Engineer: A glutamate on a helix of the target, a bacterial HEPN domain-containing protein, sits where the CDR loops of a nanobody converge.

The target sequence: MNPESHRRVAERIERSLAVCRDDDWEMQIEAAMLAGTHWANYALHRHGVSEHGADIVHTSMLVVNTLRKYSIVEPDVLRALGEIEELRPLFVRGDVEGGRAAARHALTLLQQIGERARRAG

The starting nanobody: EVQLVESGGGLVKPGGSLRLSCAASGFTLDISFMAWFRQAPGKEREFVSKIFSTGYIVYADSVKGRFTISRDNAKNSLYLQMNSLRAEDTAVYYCARLLFAGMNGADIWGQGTLVTVSS

Backbone model:
Amino acid sequence: MNPESHRRVAERIERSLAVCRDDDWEMQIEAAMLAGTHWANYALHRHGVSEHGADIVHTSMLVVNTLRKYSIVEPDVLRALGEIEELRPLFVRGDVEGGRAAARHALTLLQQIGERARRAG
Amino acid sequence: EVQLVESGGGLVKPGGSLRLSCAASGFTLDISFMAWFRQAPGKEREFVSKIFSTGYIVYADSVKGRFTISRDNAKNSLYLQMNSLRAEDTAVYYCARLLFAGMNGADIWGQGTLVTVSS
């Protein structure tokens, strides 16, 4: 997917997040993961370190050396995206208490990803 | 040079307490994604606790309520307070910095510190 398409989708998801209620934490975490992934692909394409046909879908599906290569170029983006991903087993696929707080952290991380990614290239 | 150095391991009786320390150098710990892992003899390394760059904290179910992760930004150090220790907590404990999700995301490991819980 070309960088502009990633940016458009990420921004559409962020607009939808603005109308989510505080108790929609599963949806907020999933949307933050999806928008964050689009921002990560946007930044990596803008740096020229990933081809438009080689988008990140899930970081768990990538070879470790590829993830480390991307982390050299955008360390804060990859770290923050990984932090959002770590919330999913607990608060989206699991039923651990504290989903509202977890979603607030996911949205903070998404904001950091978006701010950093917009400066790429 | 980026480095992590653990300390505080030792021999303790069941029900006892230990405090592990992890001193970081070459990077700022308080804005990093940090974790404690452990490896028991003959077992795979497993997650214990992590602290997110935002300060959010997660524990493995097996240690929740007994262990407390914390950081001291002035000392650039990570801590693991271990209370109500059990024989099953015997392991080498490692601190790590994570670049991305999962154990494979760790780019820096400490040398490990041995905790033995035994009568």

What surrounds that glutamate?

Analyst: It is target E86, numbering each chain sequentially rather than by an antibody scheme. It forms a salt bridge with binder K50, hydrogen-bonds to the backbone of binder G102, and touches binder F33, F52 and A101. Every structure and outcome here comes from computation, not from an assay.

Engineer: For the first step, is predicted binding stronger or weaker with the binder mutation A101P?

Analyst: Much weaker. This CDR3 alanine lies against target G82, E85 and E86, and with proline no reliable complex emerges. The ring probably crowds the helix or distorts the loop.

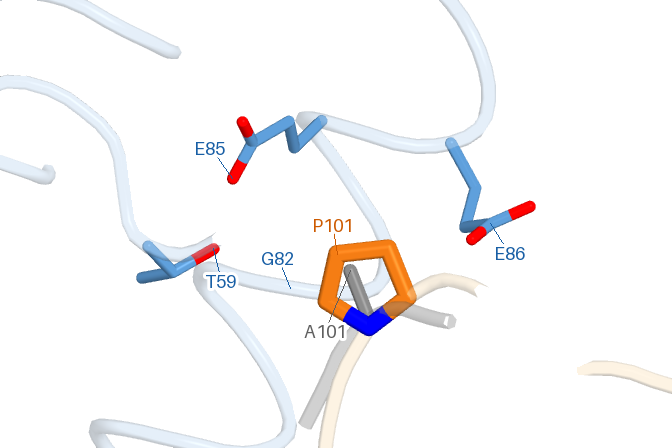
A101P beside target G82, E85 and E86, with the old side chain gray, the new one orange and target residues blue. Throughout, dashed lines are the polar contacts of just the one model drawn; the text follows the consensus of the predictions, so the two can differ.

Engineer: Rate Y56I as positive, negative or null for predicted affinity.

Analyst: Strongly negative. The CDR2 tyrosine covers target L87, F91, A102 and H105, while the variant cannot be placed with confidence. Isoleucine, branched near the backbone, may fit that surface poorly.

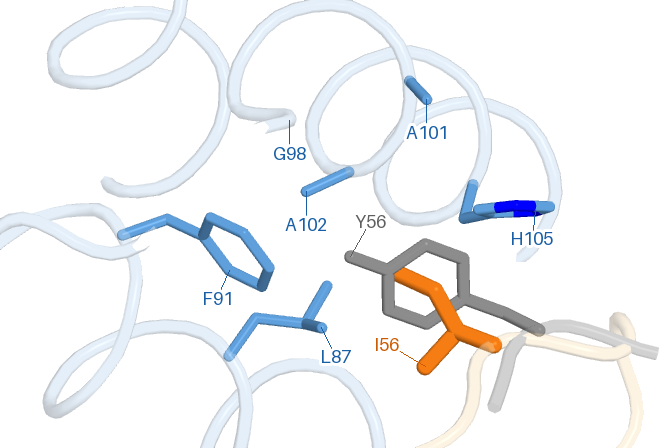
Y56I among target L87, F91, A102 and H105.

Engineer: Is binding lost with M103F?

Analyst: Yes, modelled binding declines sharply, and the pose becomes uncertain. This CDR3 methionine has no consistent target partner, so contacts don't explain the result.

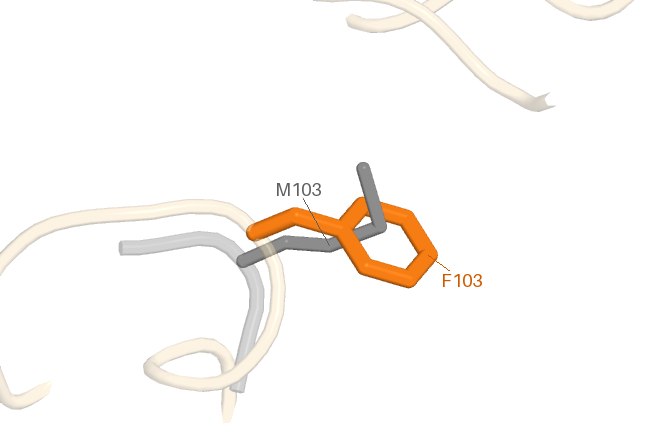
M103F, with no target residue close enough to draw.

Engineer: Can S53D be regarded as beneficial?

Analyst: No, it is predicted to be very detrimental. The CDR2 serine hydrogen-bonds to target R79 and E83, and aspartate leaves no dependable pose. Its charge plausibly repels E83.

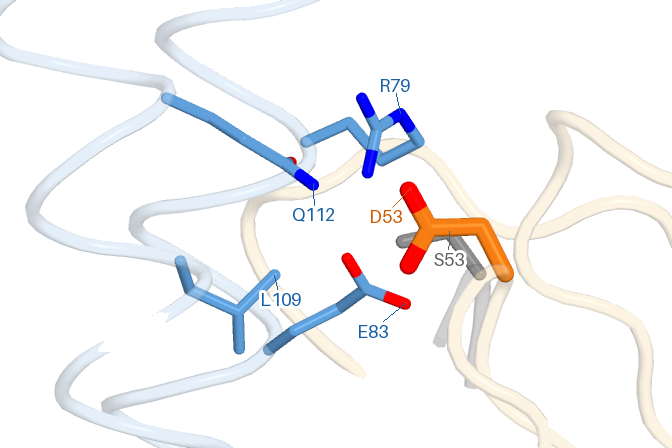
S53D laid onto the earlier pose, near target R79 and E83.

Engineer: What happens if we go with F52L?

Analyst: Expected binding gets far weaker. The CDR2 phenylalanine rests on target E83, E86 and L87, and the variant finds no convincing placement. Leucine presumably cannot replace that broad, flat face.

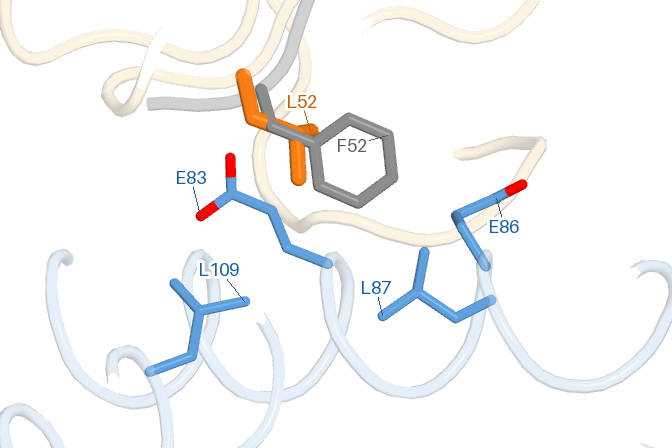
F52L laid onto the earlier pose, beside target E83, E86 and L87.

Engineer: Pick the word for Y56T: stronger or weaker?

Analyst: Far weaker, as modelled, with no trustworthy complex. Threonine is probably too short to span target L87, F91, A102 and H105 as tyrosine does.

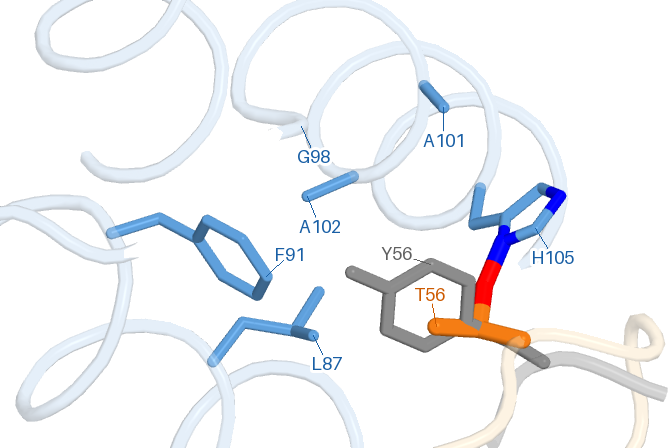
Y56T facing target L87, F91, A102 and H105.

Engineer: How do you rate F33S for affinity?

Analyst: Heavily negative in the prediction. This CDR1 ring lies across target R79, E83 and E86, and without it the docking is unresolved. The carbon stretches of those charged side chains likely offer a packing surface that serine cannot cover.

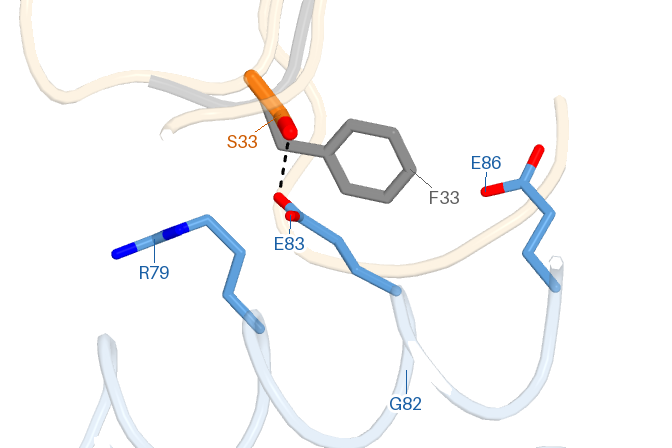
F33S near target R79, E83 and E86.

Engineer: Does T54I cost any binding?

Analyst: Yes, computed binding falls steeply. In CDR2, threonine hydrogen-bonds to target H105 and touches L109, whereas the variant has no settled pose. Either the missing hydroxyl or the added bulk could be responsible.

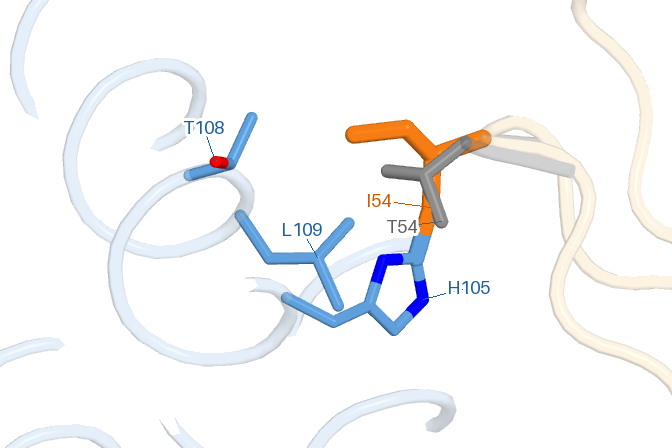
T54I beside target H105, T108 and L109.

Engineer: Is Y56V beneficial for engaging the target?

Analyst: No, it is predicted to be highly detrimental. Tyrosine's contacts around target L87 and H105 again give way to an uncertain pose. Like isoleucine and threonine, valine is beta-branched and may lack the reach.

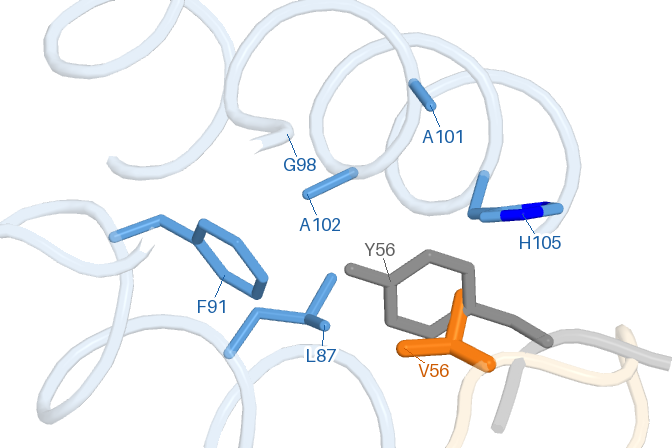
Y56V with target L87, F91, A102 and H105.

Engineer: What happens to binding with V58R?

Analyst: It is predicted to improve, and this variant replaces the start as the incumbent. The CDR2 valine touches target L90, while arginine forms a salt bridge with target E86, against which binder K50 now also packs. A long, positive side chain seems to suit this acidic spot.

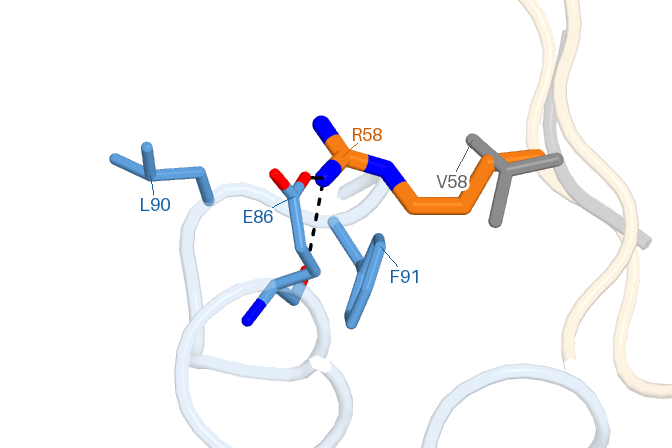
V58R near target E86, L90 and F91.

Engineer: With V58R carried forward, is Y56L stronger or weaker?

Analyst: Neither; predicted binding is about equal, so the incumbent stays. Leucine keeps target H105 but gives up L87 and F91, and binder R58 loses its salt bridge. Leucine may fit better than the beta-branched residues, or V58R may make the design more tolerant; these steps cannot separate the two.

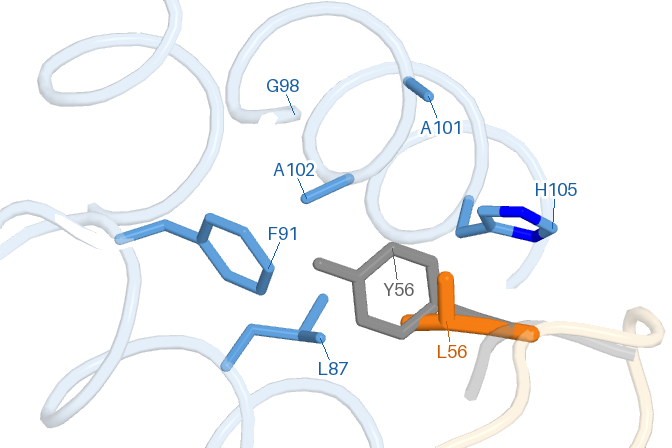
Y56L alongside target L87, F91 and H105.

Engineer: Is S53H positive, negative or null?

Analyst: Very negative for expected affinity. Serine's hydrogen bonds to target R79 and E83 give way to an unreliable pose. Since aspartate also fares badly, the space probably suits only a small residue.

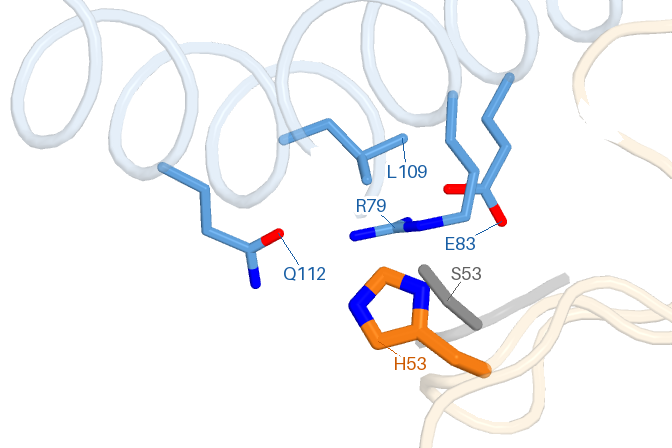
S53H laid onto the earlier pose, by target R79 and E83.

Engineer: Is binding lost with F33S on this incumbent?

Analyst: Yes, modelled binding declines, though this time a pose holds. Serine hydrogen-bonds to target E83 in place of the ring's packing. Binder K50 and F52 stop packing against target E86, and F52 trades target L87 for H105, suggesting that the CDR1 ring helps seat its neighbours.

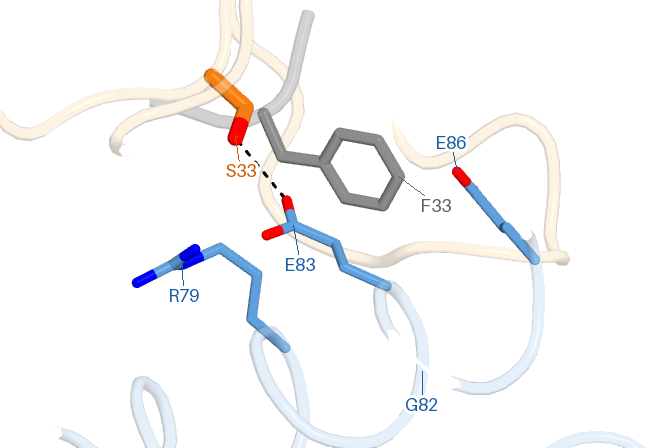
F33S with target R79, G82, E83 and E86.

Engineer: Can R58P be counted as beneficial?

Analyst: No, it is detrimental in the prediction. Proline exchanges the salt bridge for contact with target L90 and F91, and the nanobody shifts. Binder F47 reaches target L90, and binder D61 meets target V96 and E97. However, binder F33 leaves target E83 and E86, and binder L99 loses its backbone bond to target R79. The new peripheral contacts apparently cannot repay the central losses.

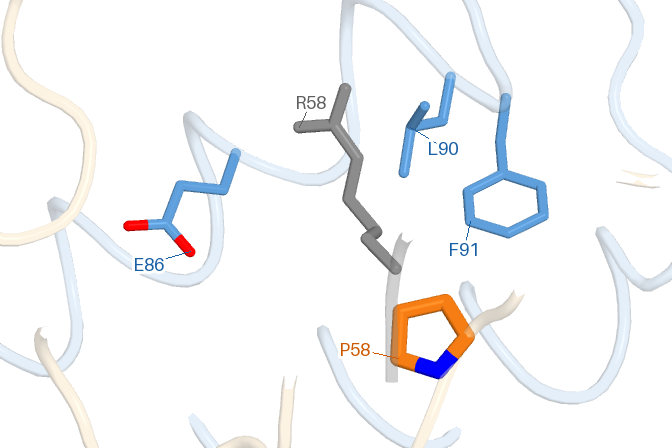
R58P beside target E86, L90 and F91.

Engineer: What if we go with L99A?

Analyst: Predicted binding improves, and the mutation joins V58R in the incumbent. Both leucine and alanine at this CDR3 position bond backbone to backbone with target R79. Binder Y56 loses target F91 and binder R58 loses its salt bridge, so the contacts don't account for the gain.

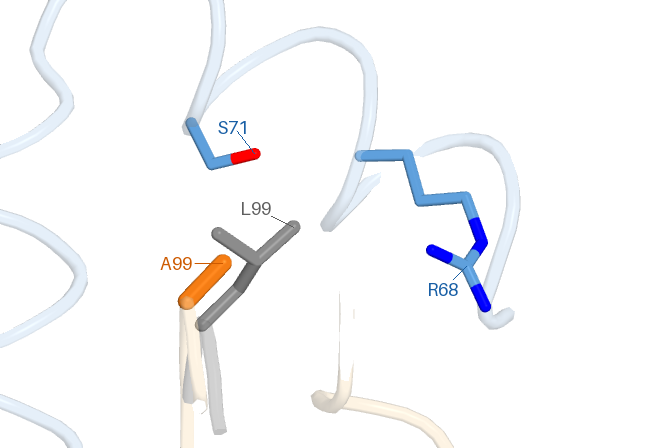
L99A near target R68 and S71.

Engineer: On that background, does F52Y bind more strongly or more weakly?

Analyst: Much more weakly, as computed. Tyrosine keeps target E83, gains H105 and hydrogen-bonds to E86, but no longer rests on E86 or L87. Binder F33 also loses target E86, and binder Y56 loses target L87. Accommodating the hydroxyl seems to disturb the whole aromatic cluster.

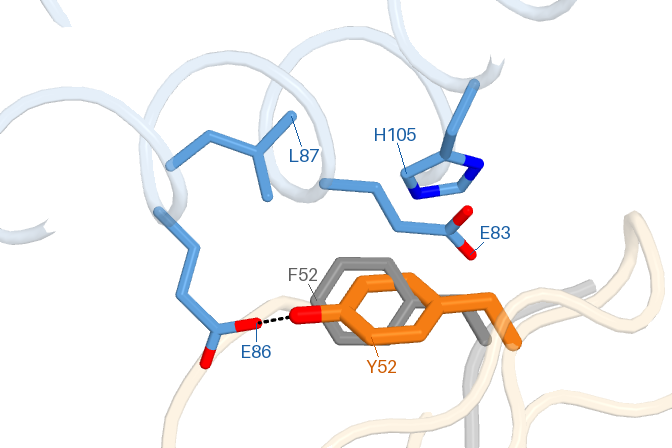
F52Y among target E83, E86, L87 and H105.

Engineer: Rate F33W for affinity.

Analyst: Strongly negative, by prediction. Tryptophan keeps target R79, E83 and E86 and adds G82. Yet binder A99 loses its bond to target R79, binder N104 leaves target V64, and binder K50 stops packing against E86. The larger ring may wedge CDR3 away.

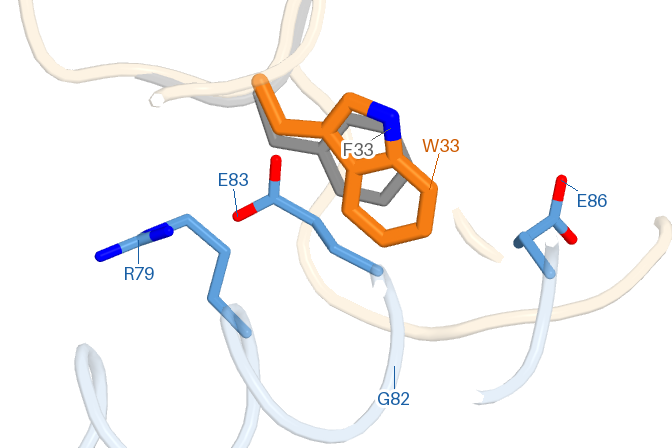
F33W against target R79, G82, E83 and E86.

Engineer: Which design is best overall?

Analyst: The one carrying V58R and L99A, which has a confidently modelled interface and is predicted to bind far better than the start.

Its sequence: EVQLVESGGGLVKPGGSLRLSCAASGFTLDISFMAWFRQAPGKEREFVSKIFSTGYIRYADSVKGRFTISRDNAKNSLYLQMNSLRAEDTAVYYCARLAFAGMNGADIWGQGTLVTVSS

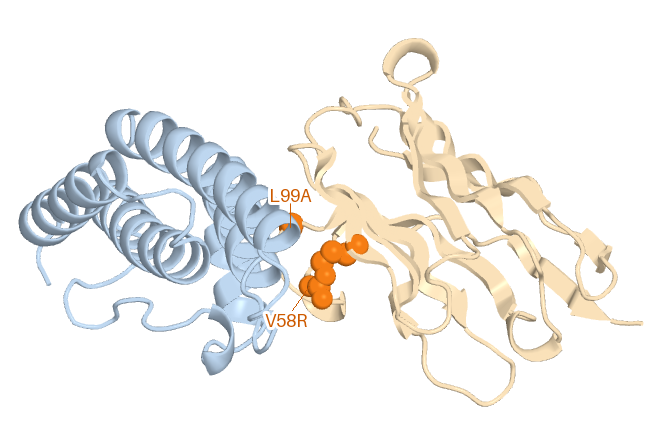
The final complex, with the target pale blue, the binder pale orange and the V58R and L99A side chains as orange spheres.

Engineer: What does this target want from a binder?

Analyst: The predictions favor phenylalanines at binder 33 and 52, lying on the helix around target E83 and E86, with positive K50 and R58 nearby. In the final design R58 hydrogen-bonds to the backbone of E86, so its value may not depend on a salt bridge.

They also favor small hydroxyl residues at binder 53 and 54, facing target R79, E83 and H105, and tyrosine at 56, where leucine is tolerated alongside R58. In CDR3, they favor alanines at 99 and 101, while binder F100 covers target L67 and R68.

They disfavor shrinking or enlarging the binder's side chains at 33 and 52, adding bulk at 53, isoleucine at 54, beta-branching at 56, proline at 58 or 101, and phenylalanine at 103.